# Reading a binding site on DNA polymerase V, one swap at a time

The target is DNA polymerase V from Acidobacteriaceae, perhaps one domain of it. Bacterial polymerase V is known for copying past damaged DNA. The binder is an antibody Fv, with a heavy chain (HC) and a light chain (LC). The site combines exposed strands, which offer greasy and aromatic side chains, with loops rich in acidic residues and glycine.

Target sequence: METPLDLTEFLIENKAATFLMRVEGDSMKDAGIHDGDLLVVDRSAKPVNGSVVVVAVNGEYTVKRLRRGPDCVWLDPANPRYQPLRVSVGEDLHVFGVVKHAIHTMR

Starting binder: VH: QVQLVQSGAEVKKPGSSVKVSCKASGGTFRFYQISWVRQAPGQGLEWMGGIFPFDGATNYAQKFQGRVTITADESTSTAYMELSSLRSEDTAVYYCARGPNPNRPNARDVWGQGTTVTVSS VL: QSVLTQPPSVSEAPRQRVTISCSGSSSSSDIGYINWYQQLPGKAPKLLIYYDNQRASGVSDRFSGSKSGTSASLAISGLQSEDEADYYCAAFYRSLRARVFGGGTQLTVL

Modelled complex:
Amino acid sequence: METPLDLTEFLIENKAATFLMRVEGDSMKDAGIHDGDLLVVDRSAKPVNGSVVVVAVNGEYTVKRLRRGPDCVWLDPANPRYQPLRVSVGEDLHVFGVVKHAIHTMR
Amino acid sequence: QVQLVQSGAEVKKPGSSVKVSCKASGGTFRFYQISWVRQAPGQGLEWMGGIFPFDGATNYAQKFQGRVTITADESTSTAYMELSSLRSEDTAVYYCARGPNPNRPNARDVWGQGTTVTVSS
Amino acid sequence: QSVLTQPPSVSEAPRQRVTISCSGSSSSSDIGYINWYQQLPGKAPKLLIYYDNQRASGVSDRFSGSKSGTSASLAISGLQSEDEADYYCAAFYRSLRARVFGGGTQLTVL
């Protein structure tokens, strides 16, 4: 007898701190994140080196991979069409959360 | 195509308040900073403040602190700017704006059409 | 007094190159990424450059931006009559917790 899978329980560790967002663009395609994907984002997770994060830089939101440097943070795309963003201490950075899952609808 | 559509022109008396709306359609609203920028006749651009609709975080230019209130309603994808204690020098065109989507190549910003506010006795 | 200083006007002949400066009054750690805007008469501003040097969609490669320390420049090559406009730089200042526009530069193509 098969038990139905509860996707909320399977995907979401902390429901109160988790939100969903639609991906708009292709800057992370080589990390398996495609335009139109649904991201599961955790506001309570602490970003670490290698985390995929949702942030705003200069007031514009972006999805990038965080790379820690000695005196700054880099926000790296997973697509050679795009440039890394350097974020120094005091830059206009607004953190929305850490991406835990990307859900790609097969069509 | 993202669009920002603002409320219509207003004529106000000194000492009153004005509230201008900015409705987003055709794209993501909640994660972009929505900025309010005004331009008095013959003058340059002046940033008034902005809001991230997702968490309500606001910033205001010091000149307007205490007179301006910026809010957002995610359910209607609408931002609001209210300016109180109006003076004749507040006569200007008021714009809302949203920056580009940096996750697409060659992204473009979006501006509302502008709302003329005239403060006259 | 603007914390981002631009020349009030610049002019140059058609097909030549012009540079519009934008000078900050604070340390480079206080000033965020520079945006450049074009404003044609009677129109809303239009973003040309963001993140110091990234062209917005639909902006000709004749436009380029650069930043060094607290100073930024917008360069326009191959000047055309339709480039006549007002140009503004803008940046976030951490110490002010606010965005600031420069005073604007009127470009005339002679």
């Amino acid at each position: 007898m098969e038990t139905p899978l509860d996707l909320t329980e399977f995907l979401i560790e902390n429901k109160a701190a988790t939100f969903l967002m639609r991906v708009e663009g292709d800057s992370m395609k080589d990390a398996g994140i495609h335009d139109g994907d649904l991201l599961v984002v955790d506001r309570s997770a602490k970003p670490v080196n290698g985390s995929v994060v949702v942030v705003a830089v200069n007031g514009e939101y972006t999805v990038k991979r965080l790379r820690r440097g000695p005196d700054c943070v880099w926000l790296d795309p997973a697509n050679p069409r795009y440039q890394p963003l350097r974020v120094s201490v005091g830059e206009d950075l607004h953190v929305f959360g850490v991406v835990k899952h990307a859900i790609h609808t097969m069509r | 195509q993202v669009q920002l559509v603002q409320s219509g022109a207003e004529v106000k008396k000194p000492g009153s308040s004005v509230k201008v709306s900015c409705k987003a359609s055709g794209g993501t609203f909640r994660f972009y900073q929505i900025s309010w920028v005004r331009q008095a006749p013959g003058q340059g651009l002046e940033w008034m403040g902005g809001i991230f609709p997702f968490d309500g975080a606001t910033n205001y230019a010091q000149k307007f602190q205490g007179r301006v209130t910026i809010t957002a309603d995610e359910s209607t994808s609408t931002a609001y700017m209210e300016l109180s204690s109006l003076r004749s020098e507040d006569t200007a065109v008021y714009y809302c704006a949203r920056g580009p989507n940096p996750n697409r190549p060659n992204a473009r910003d979006v501006w509302g059409q502008g709302t003329t506010v005239t403060v006259s006795s | 007094q603007s914390v981002l200083t631009q020349p009030p006007s610049v002019s140059e002949a058609p097909r030549q190159r012009v540079t519009i400066s934008c000078s900050g009054s604070s340390s480079s750690s206080d000033i965020g990424y520079i945006n450049w805007y074009q404003q044609l008469p009677g129109k809303a501003p239009k973003l040309l450059i963001y993140y110091d040097n990234q062209r917005a969609s639909g902006v000709s490669d004749r436009f380029s931006g650069s930043k060094s320390g607290t100073s930024a420049s917008l360069a326009i090559s191959g000047l055309q009559s339709e480039d006549e406009a007002d140009y503004y730089c803008a940046a976030f200042y951490r110490s002010l917790r606010a965005r600031v526009f420069g005073g604007g530069t009127q470009l005339t193509v002679l």

Numbering runs sequentially along each chain. Binder residues carry HC or LC; all others belong to the target. Strand residues at the site include Phe19, Met21, Val57, Glu60, Tyr61, Lys64 and Phe96; loop residues include Glu24, Asp35, Asn58 and Asp92. Structures and binding outcomes alike are computed here, not measured.

Each variant is compared with the parent, the best design so far.

## HC N103V with LC N35Q

What happens when HC Asn103 becomes valine and LC Asn35 becomes glutamine? HC Asn103 hydrogen-bonds to Ser27, Thr62, Lys64 and the backbones of Tyr61 and Val63, while its own backbone bonds to Asp26, Ser27 and Tyr82. LC Asn35 hydrogen-bonds to Asn58.

Predicted binding is greatly reduced, and the parent stays. The model cannot place the variant reliably, so no new contacts can be read. Valine's side chain cannot hydrogen-bond, a likely handicap at HC 103, but the two swaps are not separated.

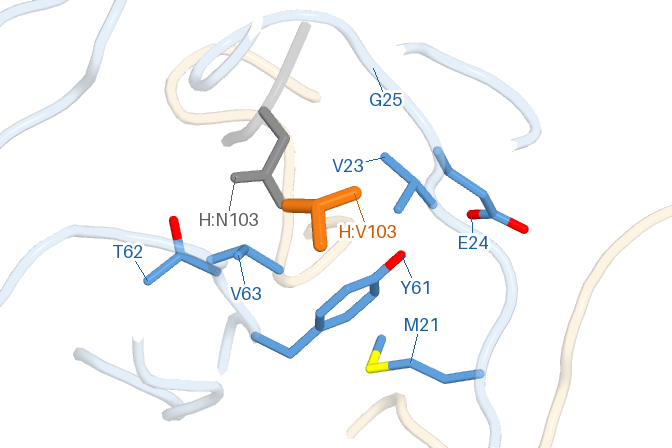
HC N103V (orange) over the old side chain (gray), laid onto the earlier design's pose, with target residues Met21, Val23, Glu24, Gly25, Tyr61, Thr62 and Val63 in blue. These views use one predicted model apiece and draw its polar contacts as dashes; the text counts only contacts that most of the models share.

## HC Y32L

HC Tyr32 lies against target Tyr61. Can leucine, also greasy but not aromatic, stand in for it?

The variant is predicted to bind far worse, so the tyrosine stays. No dependable pose emerges. Losing the aromatic ring beside Tyr61 is a plausible cause.

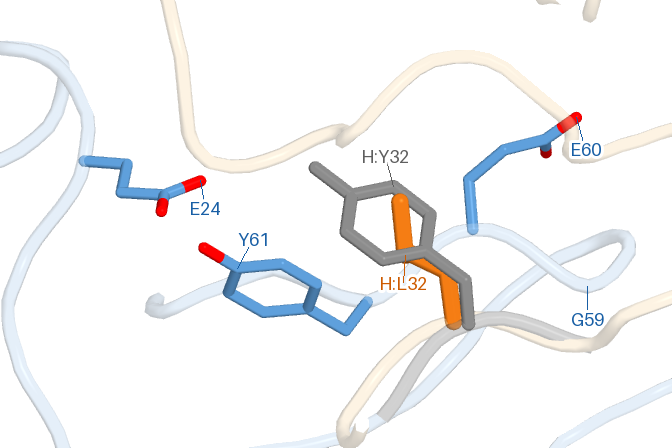
HC Y32L laid onto the earlier design's pose, with target residues Glu24, Gly59, Glu60 and Tyr61.

## HC P105Y with LC Y51D

HC Pro105 only grazes Asp26, Arg81 and Tyr82. LC Tyr51 does more: it packs against Val57, Asn58 and Leu85 and hydrogen-bonds to the backbone of Val57. How does the design fare with tyrosine at the first position and aspartate at the second?

There is a large predicted loss, and the parent is kept. The interface cannot be modelled with confidence. Aspartate is small and charged where a broad aromatic ring sat, which may hurt, though HC P105Y could share the blame.

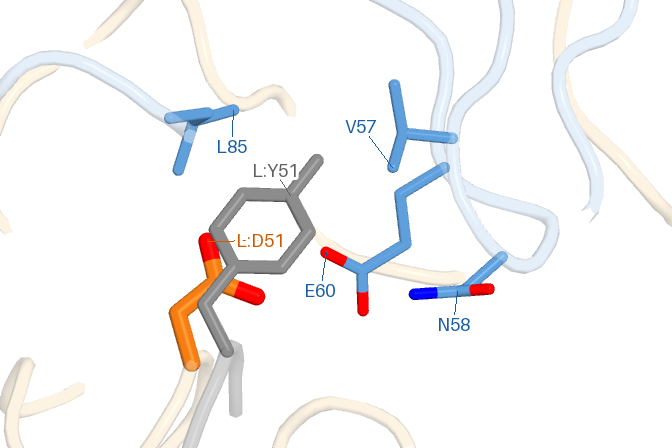
LC Y51D, with target residues Val57, Asn58, Glu60 and Leu85.

## LC Y51G

With LC Tyr51 swapped alone, for glycine, how much of the interface depends on that side chain and its contacts with Val57, Asn58 and Leu85?

Computed binding goes down sharply, and the parent is unchanged. Glycine keeps no lasting contact with the target. Hydrogen bonds also vanish elsewhere: HC Asn103 to the Tyr61 backbone, and LC Asn35 and LC Arg99 to Asn58. The simplest inference is that removing the side chain strips away contact that the neighbors do not replace.

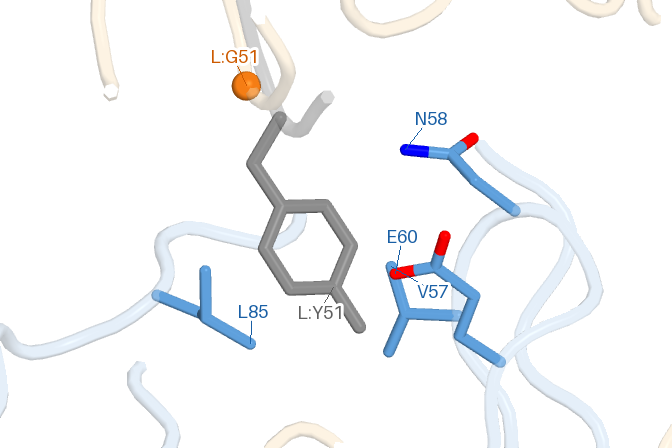
LC Y51G, with target residues Val57, Asn58, Glu60 and Leu85.

## HC F31V with LC Y51I

HC Phe31 packs on Phe19, Met21, Tyr61 and Phe96; LC Tyr51 covers Val57, Asn58 and Leu85. Would smaller greasy residues, valine and isoleucine, serve as well?

They are predicted to impair binding severely, and neither is carried forward. The model settles on no convincing arrangement. Both swaps remove an aromatic ring, a reasonable suspect, but the pair cannot say which matters more.

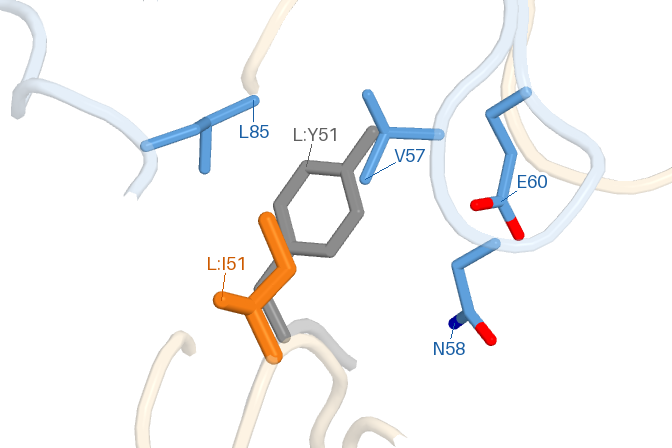
LC Y51I laid onto the earlier design's pose, with target residues Val57, Asn58, Glu60 and Leu85.

## HC G99R

HC Gly99 just brushes Glu60. Does arginine, long and positively charged, profit from that acidic neighbor?

Predicted binding is reduced, and glycine remains in the parent. Yet the arginine does form a salt bridge with Glu60, packs on Gly59 and Glu60, and hydrogen-bonds to the Asn58 backbone. Meanwhile LC Tyr33 loses its packing on Val57 and Asn58, and LC Asn35 its hydrogen bond to Asn58. Perhaps the bulky side chain costs more at its neighbors than it earns.

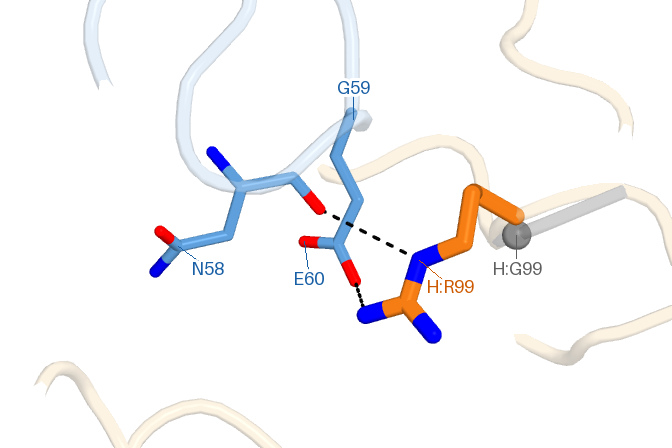
HC G99R, with target residues Asn58, Gly59 and Glu60.

## HC F52S with HC G99A

HC Phe52 packs on Ala56, Gly59, His94 and Phe96, while HC Gly99 hardly meets Glu60. What follows from serine at 52 and alanine at 99?

This variant is predicted to bind worse, and the parent holds. The binder adopts a different pose, in which HC Ser52 merely skims Val89 and HC Ala99 has no stable contact. Serine is too small and polar to replace the aromatic packing, a likely factor, although the paired swap blurs the verdict.

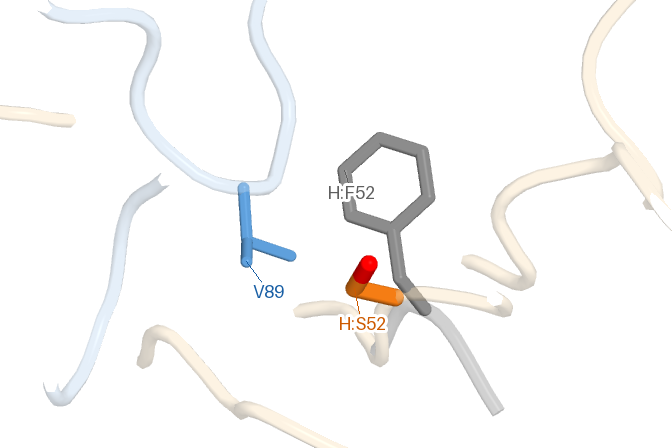
HC F52S, with the old binder laid onto the new pose and target residue Val89.

## HC N103V with LC I31V

Valine returns at HC 103, where asparagine holds its network around Ser27, Thr62 and Lys64. Its partner is now LC I31V, at a position that scarcely meets Glu91. Does the milder companion change the picture?

A large predicted loss follows, and both swaps are dropped. Again no trustworthy pose appears. The result fits the idea that HC 103 needs a polar side chain, without proving it, since valine there has not been tried alone.

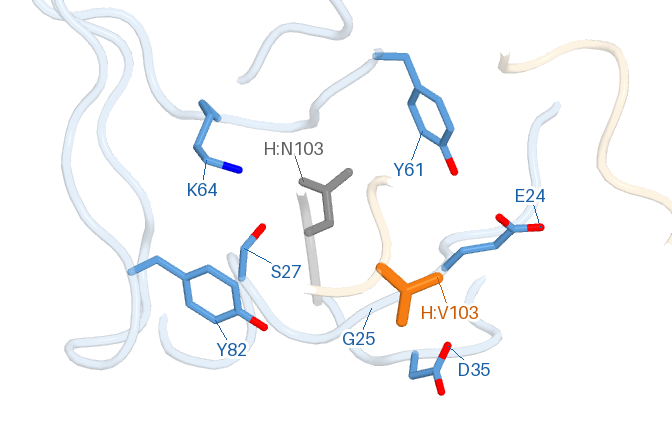
HC N103V laid onto the earlier design's pose, with target residues Glu24, Gly25, Ser27, Asp35, Tyr61, Lys64 and Tyr82.

## HC G99D

What if HC Gly99, at the edge of Glu60, takes a negative charge instead of a positive one?

Computed binding goes down by a wide margin; the parent keeps its glycine. The variant has no reliable modelled pose. Aspartate near Glu60 puts like charges close together, which probably adds to the cost of filling this position.

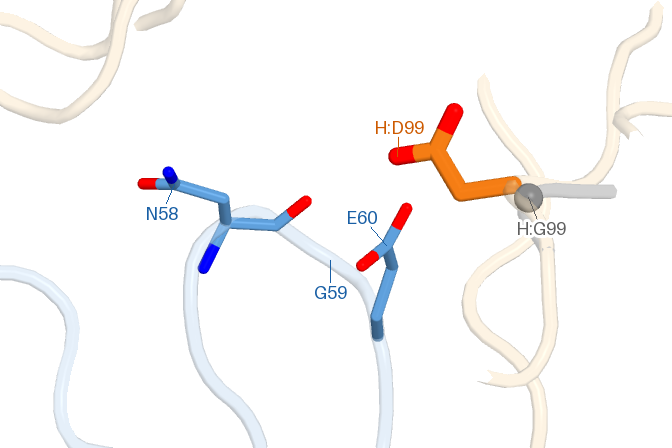
HC G99D, with target residues Asn58, Gly59 and Glu60.

## HC G99H with HC R104Y

Here histidine replaces HC Gly99, and tyrosine replaces HC Arg104, which packs on Glu24 and Gly25 and forms a salt bridge with Asp35. Can new rings make up for the lost charge?

The pair is predicted to impair binding, and the parent stands. HC His99 packs on Glu60, HC Tyr104 still packs on Glu24 and Gly25, and LC Tyr51 gains a hydrogen bond to Glu60. The salt bridge to Asp35, however, is gone. That loss may weigh on the result, but HC G99H is not ruled out as the cause.

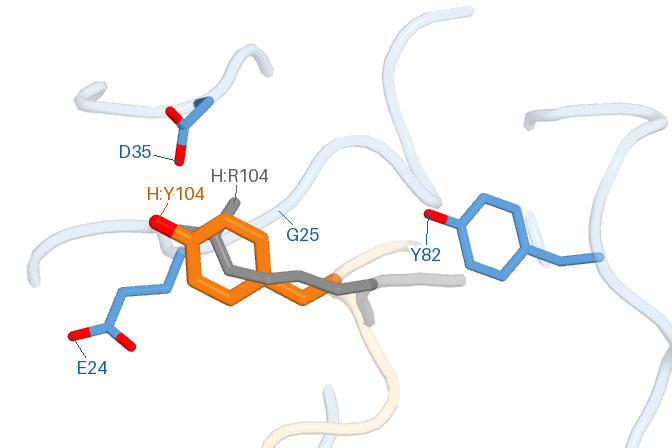
HC R104Y, with target residues Glu24, Gly25, Asp35 and Tyr82.

## HC F54Y with LC Y51A

HC Phe54 packs on Phe19, Arg43 and Phe96. What does adding a hydroxyl there do, when LC Tyr51 is also cut back to alanine?

Predicted binding is much reduced, and neither swap is kept. No firm pose is available. Alanine removes the ring at LC 51, a likely burden; the effect of HC F54Y remains hidden behind it.

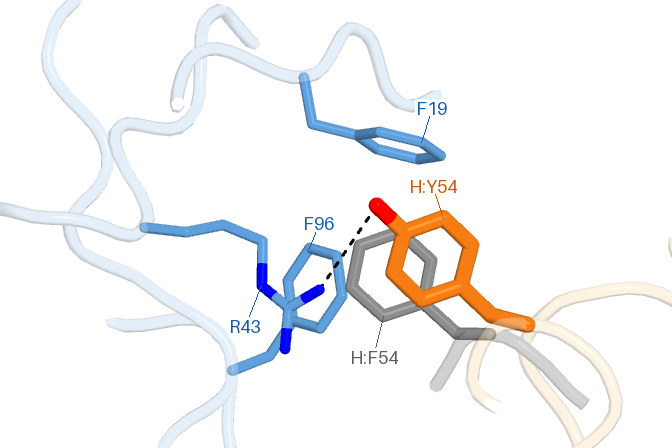
HC F54Y, with target residues Phe19, Arg43 and Phe96.

## HC Y32L with HC F52Y

Leucine is tried again at HC 32, beside Tyr61, now with tyrosine for HC Phe52, which packs on Ala56, Gly59, His94 and Phe96. Does the combination beat the parent?

It is predicted to bind worse, so both positions revert. HC Leu32 packs on Glu60 and Tyr61, and HC Tyr52 keeps all four of the phenylalanine's packing partners. LC Tyr51 loses its packing on Val57. Greasy contact without an aromatic ring at HC 32 may be a poor trade, though the pair does not isolate it.

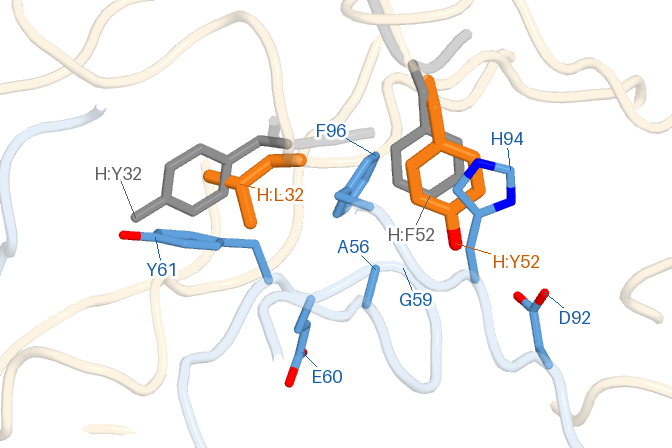
HC F52Y and HC Y32L, with target residues Ala56, Gly59, Glu60, Tyr61, Asp92, His94 and Phe96.

## LC I31K with LC G32S

LC Ile31 and LC Gly32 both lie at the fringe, barely reaching Glu91. Would lysine and serine find more to hold?

Predicted binding is essentially unchanged, and the parent is retained. Both new residues still only graze Glu91. LC Arg94 gains a hydrogen bond to the Asp92 backbone, while HC Asn103 loses one to the Tyr61 backbone. Such slight direct contact may explain the small effect.

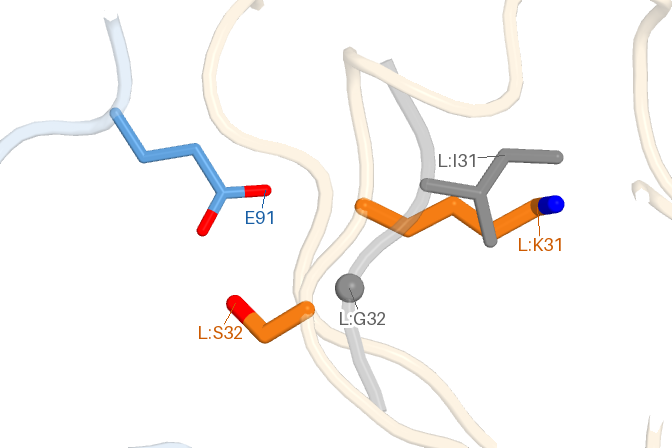
LC I31K and LC G32S, with target residue Glu91.

## HC F52Y with LC I34V

HC Phe52, on Ala56, Gly59, His94 and Phe96, becomes tyrosine once more. Alongside it, LC Ile34, which has no steady target contact, becomes valine. Which way does this pair move the design?

Predicted binding is improved. Both swaps are carried forward, forming a new parent. HC Tyr52 packs on the same four residues, and LC Val34 still touches nothing steadily. The listed contacts therefore do not explain the gain, and credit cannot be divided between the swaps.

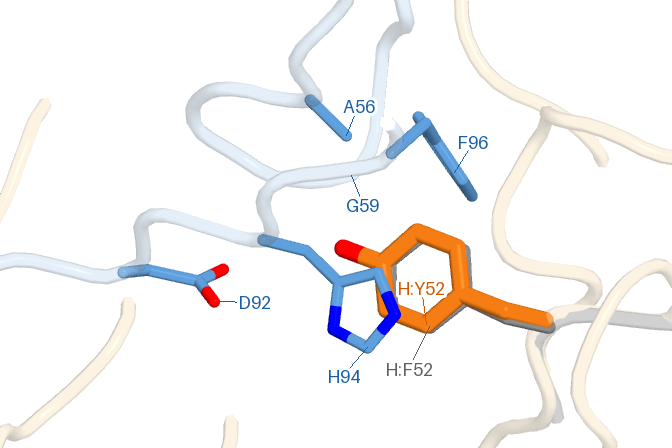
HC F52Y, with target residues Ala56, Gly59, Asp92, His94 and Phe96.

## HC N103D

In the current parent, HC Asn103 hydrogen-bonds to Ser27, Thr62, Lys64 and the backbones of Tyr61 and Val63. What does trading its neutral amide for a negative charge do?

There is a predicted gain, and HC Asp103 joins the parent. It forms a salt bridge with Lys64 and keeps its hydrogen bonds to Ser27, Thr62 and the Val63 backbone, though not the one to the Tyr61 backbone. LC Arg94 also stops packing on Gly90. Pairing opposite charges at Lys64 is the likely benefit.

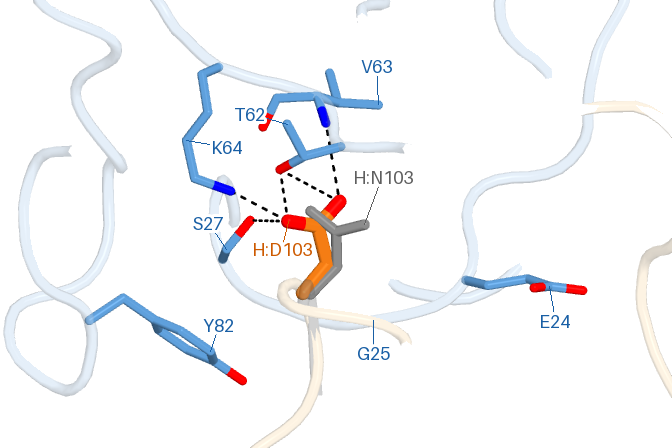
HC N103D, with target residues Glu24, Gly25, Ser27, Thr62, Val63, Lys64 and Tyr82.

## HC A57T with LC D30G

HC Ala57 slightly touches His94, and LC Asp30 slightly touches Gly90. Do threonine and glycine, respectively, shift the balance?

Computed binding stays about level, so the parent keeps its alanine and aspartate. HC Thr57 now packs on His94, but LC Gly30 makes no steady contact and LC Ser29 loses its backbone hydrogen bond with Gly90. Gain and loss may roughly cancel.

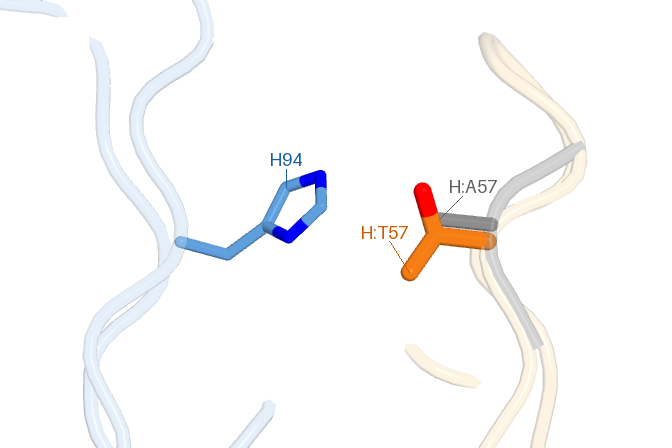
HC A57T, with target residue His94.

## The final design

The best design carries HC F52Y, HC N103D and LC I34V, and is predicted to bind far better than the starting binder.

Final binder: VH: QVQLVQSGAEVKKPGSSVKVSCKASGGTFRFYQISWVRQAPGQGLEWMGGIYPFDGATNYAQKFQGRVTITADESTSTAYMELSSLRSEDTAVYYCARGPNPDRPNARDVWGQGTTVTVSS VL: QSVLTQPPSVSEAPRQRVTISCSGSSSSSDIGYVNWYQQLPGKAPKLLIYYDNQRASGVSDRFSGSKSGTSASLAISGLQSEDEADYYCAAFYRSLRARVFGGGTQLTVL

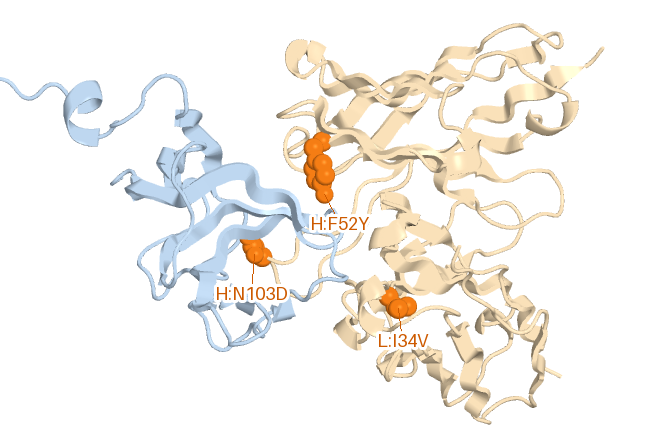
The whole final complex, target in pale blue and binder in pale orange, with the side chains that differ from the start as orange spheres.

## What this target wants from a binder

The predictions favor aromatic side chains over the greasy strands. LC 51 wants tyrosine: glycine alone is costly, and every variant with aspartate, isoleucine or alanine there also fares far worse. HC 32 likewise favors tyrosine over leucine. At HC 52 an aromatic ring looks suitable, and tyrosine belongs to an improving pair, but its own share is unknown. HC Phe31 and HC Phe54 make broad contacts worth keeping, though neither is tested alone.

Charge should match the local surface. HC 103 favors aspartate, facing Lys64, while valine fails in both pairs that include it. HC Arg104 and LC Arg99 form salt bridges with Asp35 and Asp92; keeping them is sensible, if not separately proven.

HC 99 favors glycine. Arginine and aspartate each lower predicted binding alone, and alanine and histidine appear only in losing pairs, so a salt bridge to Glu60 is no guarantee of a gain. At the fringe, the paired changes at LC 31 and 32, and at HC 57 and LC 30, matter little. The predictions favor protecting the central contacts before decorating the edge.